The binder covers a surface of an HTH hxlR-type domain-containing protein made up of a proline-rich loop, the strands on either side of it and a neighbouring helical patch. The loop is largely nonpolar, while the strands and helices mix hydrophobic side chains with polar groups and arginines.

Target sequence: MLTQEELFGKCPYATAQRILSGKWAVVILHHLSEKKLRFNELQRLLPEITQATLTKQLRALEEYGVVNRTVYAQIPPKVEYDLSDIGKEFIEVLDSLKVWSDKYIAFCNSKDK

Starting minibinder, 68 residues: PFSYEDTPEIRAAFKRLARENGGKKAYMRMLFEEYPPDDYDILLMIARYIDLSKEEFERLFREHLASQ

In the starting design, the binder's N-terminal segment and first helix gather around target A73 to P77. The binder loop from Y35 to D39, which follows the second helix, reaches across the strands to target F39, Q51, T55 and R59. All structures and binding changes described here come from computational prediction, not laboratory measurement. Each round introduces binder mutations into the best design so far.

## Round 1: F32W, E33R and D39A

Predicted affinity decreases with F32W, E33R and D39A. Alanine cannot keep the salt bridge from binder D39 to target R69, and the backbone hydrogen bond from position 32 to target Q51 also goes. Position 33, already peripheral, has no persistent contact as arginine. Binder E34 gains a hydrogen bond to target N40, apparently too little to compensate.

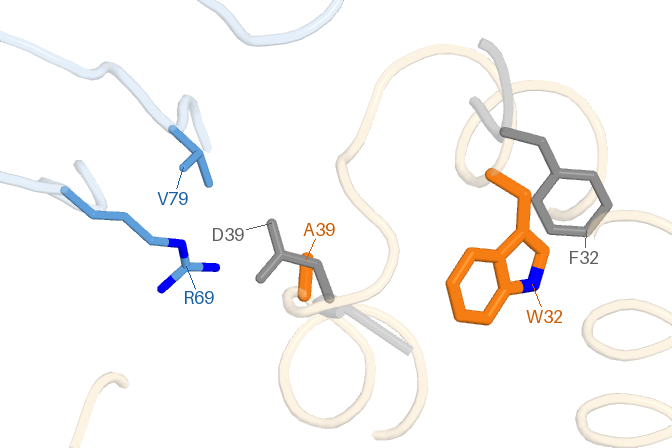
D39A and F32W with target R69 and V79, showing old side chains in gray, new ones in orange and target residues in blue. Dashes in these pictures mark polar contacts in a single prediction; a bond that most other predictions lack is treated as absent in the text.

## Round 2: F14Y, E34R and D38Y

The combination of F14Y, E34R and D38Y is disfavored by the calculation. Binder Y38 gives up the aspartate's salt bridge to target R59 and instead lies against target P77 and V79, hydrogen bonding to the P77 backbone. Binder Y35 loses those same contacts, which suggests that the new tyrosine displaces it. Binder Y14 no longer packs against target P77, and R34 only grazes the target.

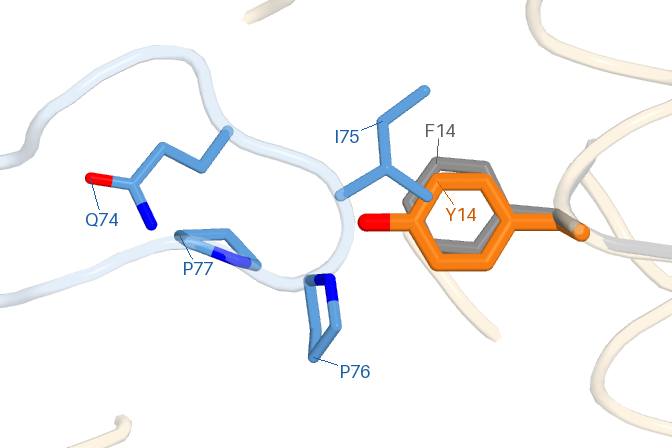
F14Y with target Q74, I75, P76 and P77, the old binder overlaid on the new pose.

## Round 3: D38G

With D38G alone, the modelled interaction gets weaker. The aspartate rests on target T55 and pairs with R59, whereas glycine scarcely reaches either. Losing these contacts is the likely cause, although glycine may also loosen the binder loop.

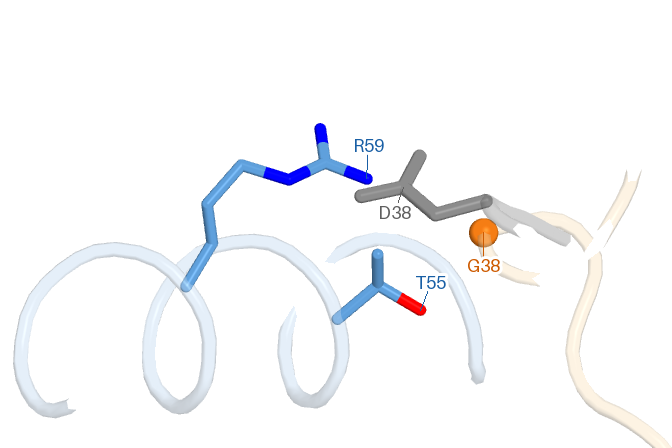
D38G with target T55 and R59.

## Round 4: I10L, F14M and Y35F

The design carrying I10L, F14M and Y35F is expected to be a weaker binder. In the first helix, L10 and M14 both still meet target I75, but methionine lacks the phenyl ring's packing against target P76 and P77. Binder F35 stays on target P77 and V79 but has no hydroxyl to bond to the P77 backbone. Binder Y4 also loses contact with target I75, and any of these losses could contribute.

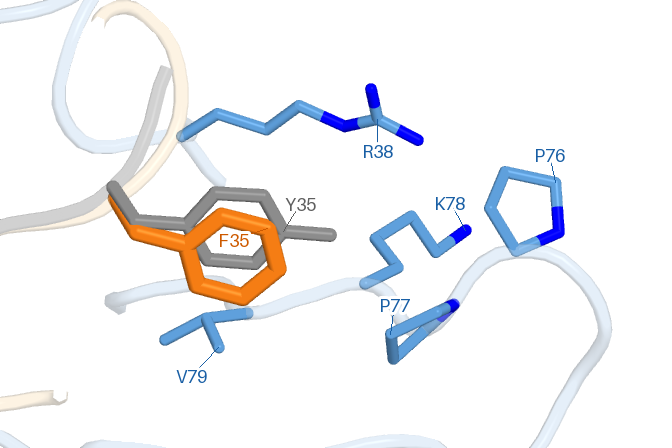
Y35F with target R38, P76, P77, K78 and V79.

## Round 5: D38N

D38N decreases predicted affinity. Asparagine is close to aspartate in size and preserves the packing against target T55, but it is neutral and forms no salt bridge with target R59. This points to charge as the important property at binder position 38. A new hydrogen bond between binder E34 and target N40 does not make up the difference.

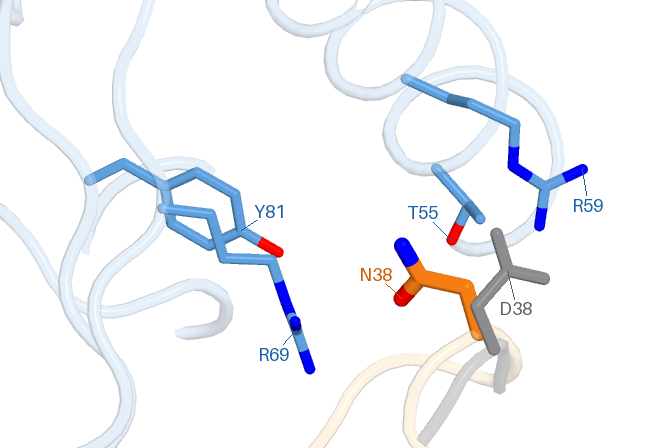
D38N with target T55, R59, R69 and Y81.

## Round 6: A13L, F14W and Y35L

The calculation disfavors A13L, F14W and Y35L together. L13 and W14 keep their predecessors' contacts with the target loop, although binder Y4 loses target P77 and binder L17 loses target I75. The clearest change is at binder position 35, where leucine supplies no hydrogen bond and little of the ring's packing against target P77 and V79.

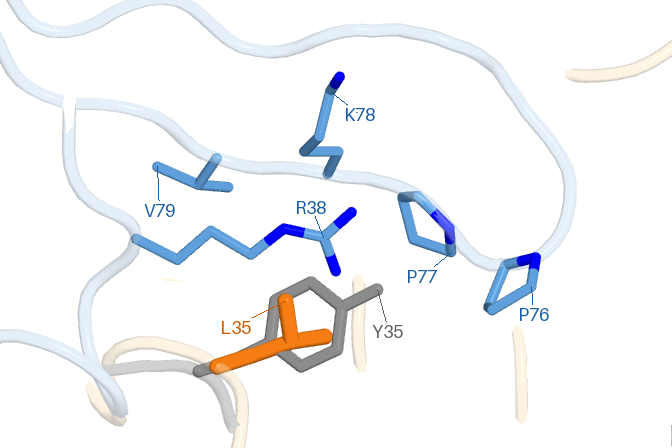
Y35L with target R38, P76, P77, K78 and V79.

## Round 7: E33T

Predicted affinity increases with E33T, and the mutation is carried forward in the best design so far. Position 33 lies in the binder's second helix, where glutamate and threonine alike only brush target N40 and Q51. The contacts do not explain the gain.

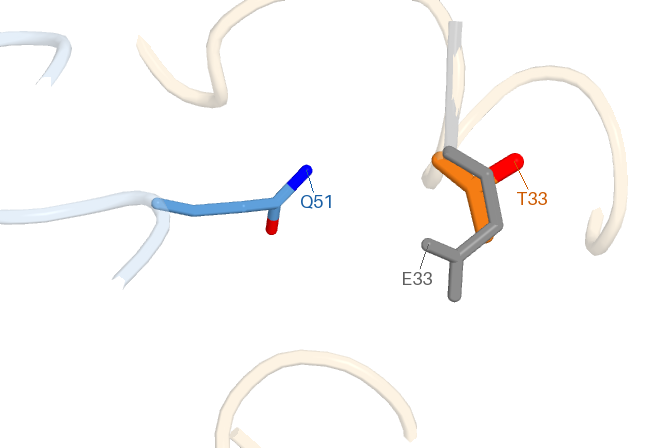
E33T with target Q51.

## Round 8: F14I, Y27W and D39V

Adding F14I, Y27W and D39V to the E33T design weakens the modelled interaction. Binder F14 spans target I75, P76 and P77, while the shorter, branched isoleucine hardly reaches I75. Valine at binder position 39 removes the salt bridge to target R69. Position 27 remains marginal to target P76, so the other two mutations are the likelier causes.

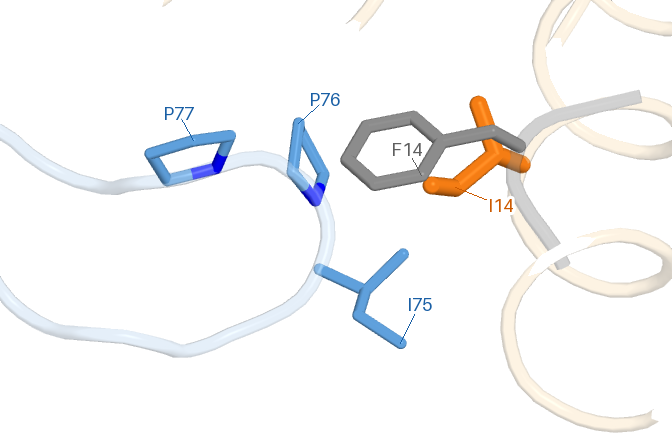
F14I with target I75, P76 and P77.

## Round 9: E34D, P36D and P37V

E34D, P36D and P37V give a design that is expected to bind more weakly. Yet binder D34 hydrogen bonds to target N40, D36 adds a salt bridge to target R69 and a hydrogen bond to Y81, and the V37 backbone bonds to target T55. Binder L17 loses target P76, but overall the contacts do not account for the result. Replacing both prolines may cost loop rigidity, and another carboxylate near binder D38 and D39 may bring repulsion.

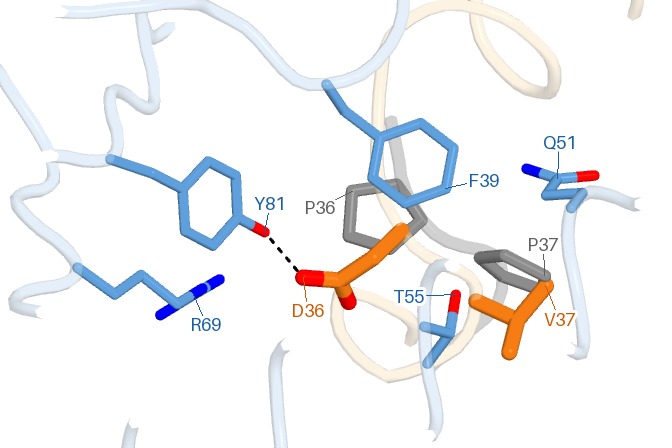
P36D and P37V with target F39, Q51, T55, R69 and Y81.

## Round 10: D38Q

D38Q causes a large decrease in predicted affinity. Glutamine still lies against target T55 and finds a hydrogen bond to target Y81, but the salt bridge to R59 is gone. As with asparagine, a neutral amide appears to be a poor substitute for the carboxylate.

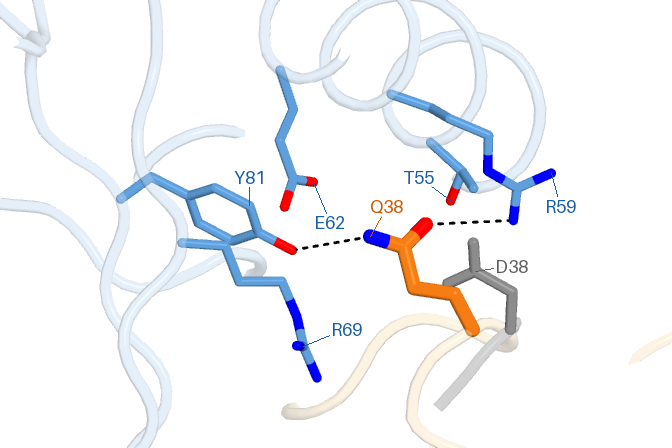
D38Q with target T55, R59, E62, R69 and Y81.

## Round 11: D38G

D38G, now made in the E33T design, is disfavored by the calculation. Contact with target T55 and R59 again nearly vanishes, and packing is also lost between binder L17 and target P76 and between binder E34 and target N40. The preference for aspartate holds in both backgrounds.

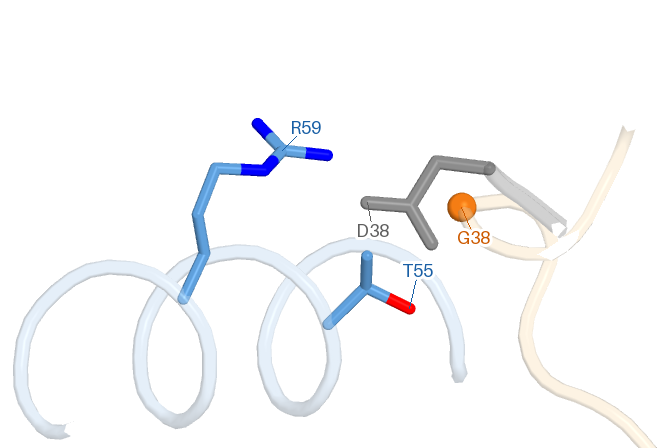
D38G with target T55 and R59.

## Round 12: F32S, Y35F and I46F

The modelled interaction gets much weaker with F32S, Y35F and I46F. Beforehand, the binder F32 backbone bonds to target Q51, and binder Y35 and I46 both rest on target P77. The mutant cannot be placed reliably on the target, so its contacts cannot be interpreted and no single mutation can be blamed.

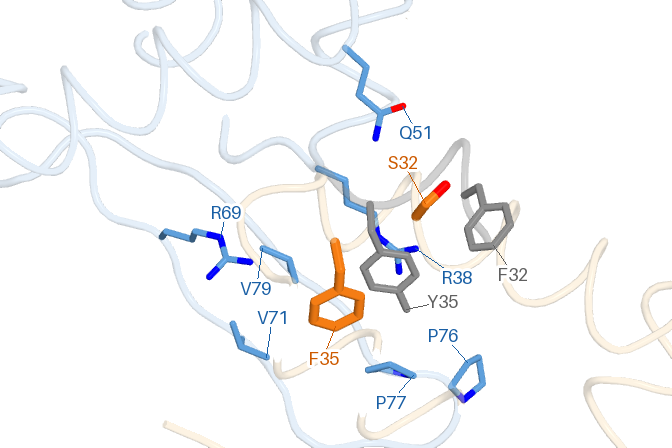
Y35F and F32S with target R38, Q51, R69, V71, P76, P77 and V79.

## Round 13: Y35I

The Y35I variant is expected to be a weaker binder. Isoleucine only skims target P77, losing both the hydrogen bond to its backbone and the packing against V79. Binder P36 and P37 pick up contacts nearby, while binder F2, F14 and E34 lose some. The tyrosine may therefore help position the wider interface.

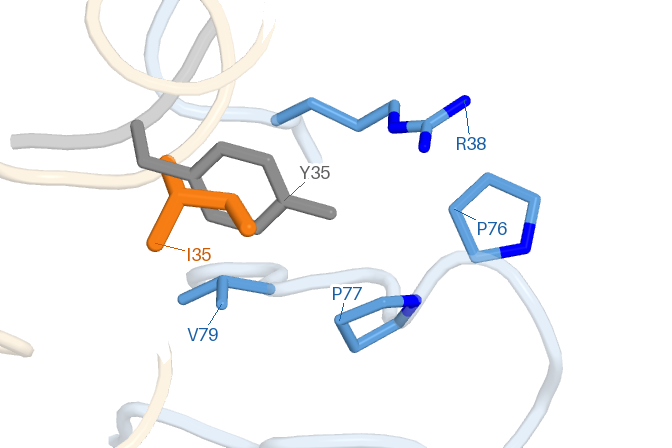
Y35I with target R38, P76, P77 and V79.

## Round 14: D39Y

Predicted affinity decreases sharply with D39Y. Tyrosine hydrogen bonds to target R69 and lies against R69 and V79, but it cannot form the aspartate's salt bridge. Binder F14, L17 and E34 also lose packing. The missing charge, perhaps aggravated by the ring's bulk, seems to outweigh the added contact.

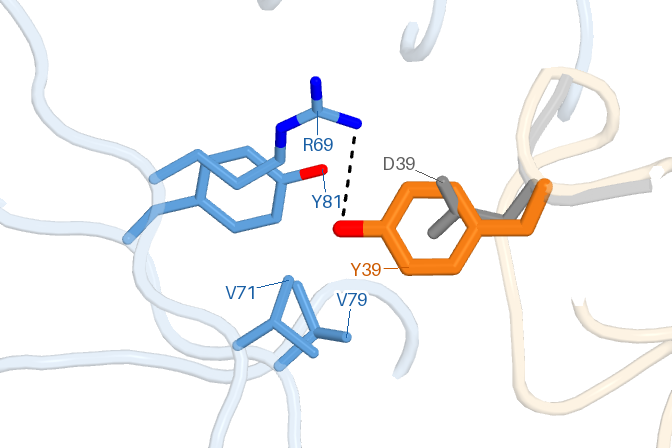
D39Y with target R69, V71, V79 and Y81.

## Round 15: Y35F

On its own, Y35F weakens the modelled interaction. The ring remains on target P77 and V79, but the hydrogen bond to the P77 backbone disappears, as does packing by binder E34 on target N40 and binder I42 on target P77. Because only the hydroxyl is removed, this is the most direct evidence that it matters.

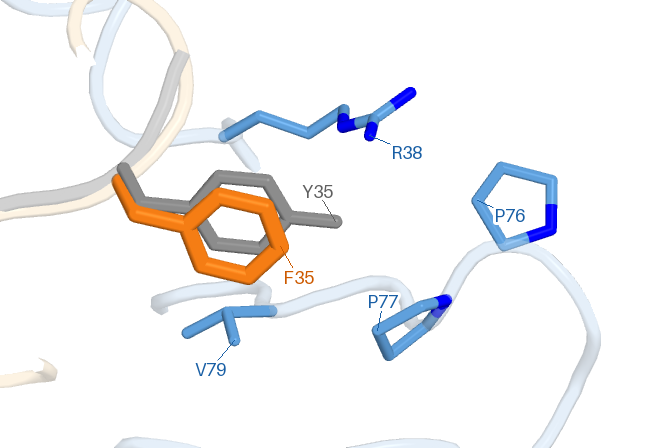
Y35F with target R38, P76, P77 and V79.

## Round 16: T7S, T33E and P36S

T7S, T33E and P36S together are strongly favored by the calculation, and all three pass into the best design so far. Binder S36 keeps the proline's packing against target F39 and replaces its packing against target T55 with a hydrogen bond. S7 has no lasting target contact, the restored E33 stays at the fringe, and binder L17 loses target P76. Pairing a small polar residue with the threonine is a plausible source of the gain, but P36S is not tested alone.

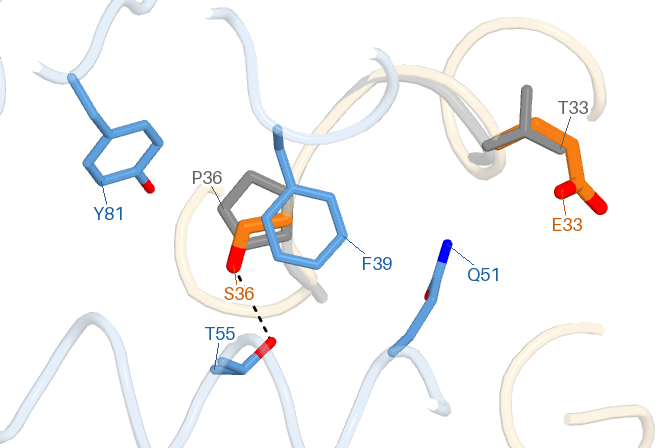
P36S and T33E with target F39, Q51, T55 and Y81.

## Round 17: D39E

D39E leaves predicted affinity about the same and is not carried forward. Glutamate preserves the salt bridge to target R69, and its longer chain adds packing against target V79. Set beside the alanine, valine and tyrosine variants, this suggests that binder position 39 needs a negative charge but tolerates some extra length.

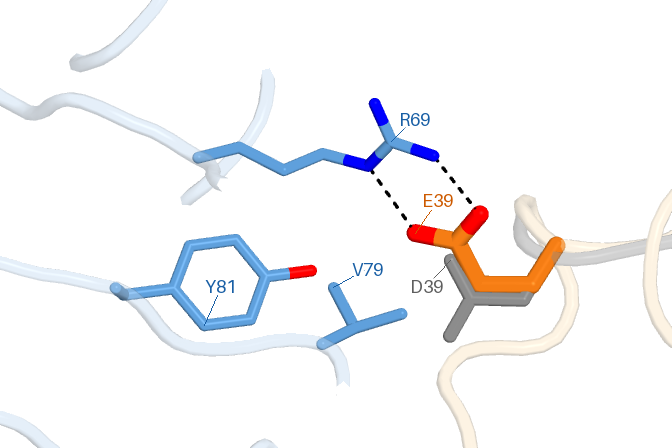
D39E with target R69, V79 and Y81.

## Round 18: L17S, I42M and Q68Y

With L17S, I42M and Q68Y, the design is expected to be a much weaker binder. Serine at position 17 gives up the leucine's packing against target I75, and binder I10 loses that partner too. Binder M42 keeps target P77 and trades V71 for V79, Y68 adds a hydrogen bond to target Q51, and binder L31 gains target P76. Poorer burial of target I75 is a reasonable explanation, although the mutations' effects cannot be separated.

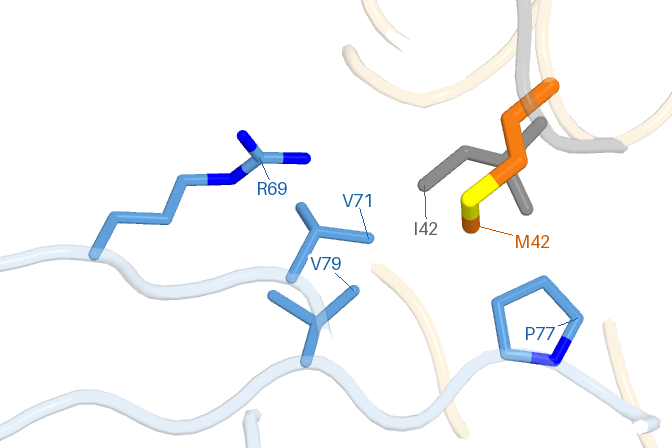
I42M with target R69, V71, P77 and V79.

## Final design

The best design overall is the one from round 16. It differs from the start only by T7S and P36S, since position 33 returns to glutamate. Its predicted affinity is much higher than that of the starting design, and its interface is modelled with confidence.

Final sequence: PFSYEDSPEIRAAFKRLARENGGKKAYMRMLFEEYSPDDYDILLMIARYIDLSKEEFERLFREHLASQ

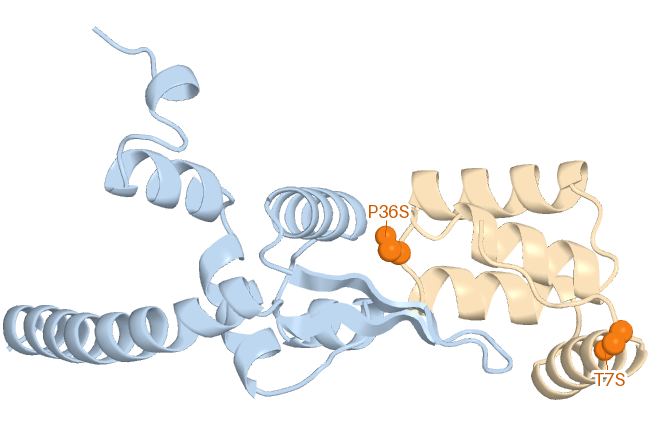
The whole final complex, with the target in pale blue, the binder in pale orange and the side chains that differ from the start as orange spheres.

## What the target wants from a binder

The predictions favor a binder loop that answers the target's arginines with carboxylates: aspartate at position 38 for target R59, and aspartate or glutamate at position 39 for target R69. They favor tyrosine at position 35, whose ring covers target P77 and V79 while its hydroxyl bonds to the P77 backbone. Serine at position 36, beside target F39 and T55, belongs to the most favored combination.

The favored designs also surround target I75 to P77 with nonpolar and aromatic side chains from binder F2, Y4, I10, A13, F14, L17, I42 and I46. Support for keeping F14 and L17 in particular comes only from combined mutations.

The calculations disfavor neutral residues at binder positions 38 and 39, loss of the Y35 hydroxyl or ring, and combinations that thin the packing around target I75. In these predictions, extra hydrogen bonds or packing elsewhere do not compensate for such losses.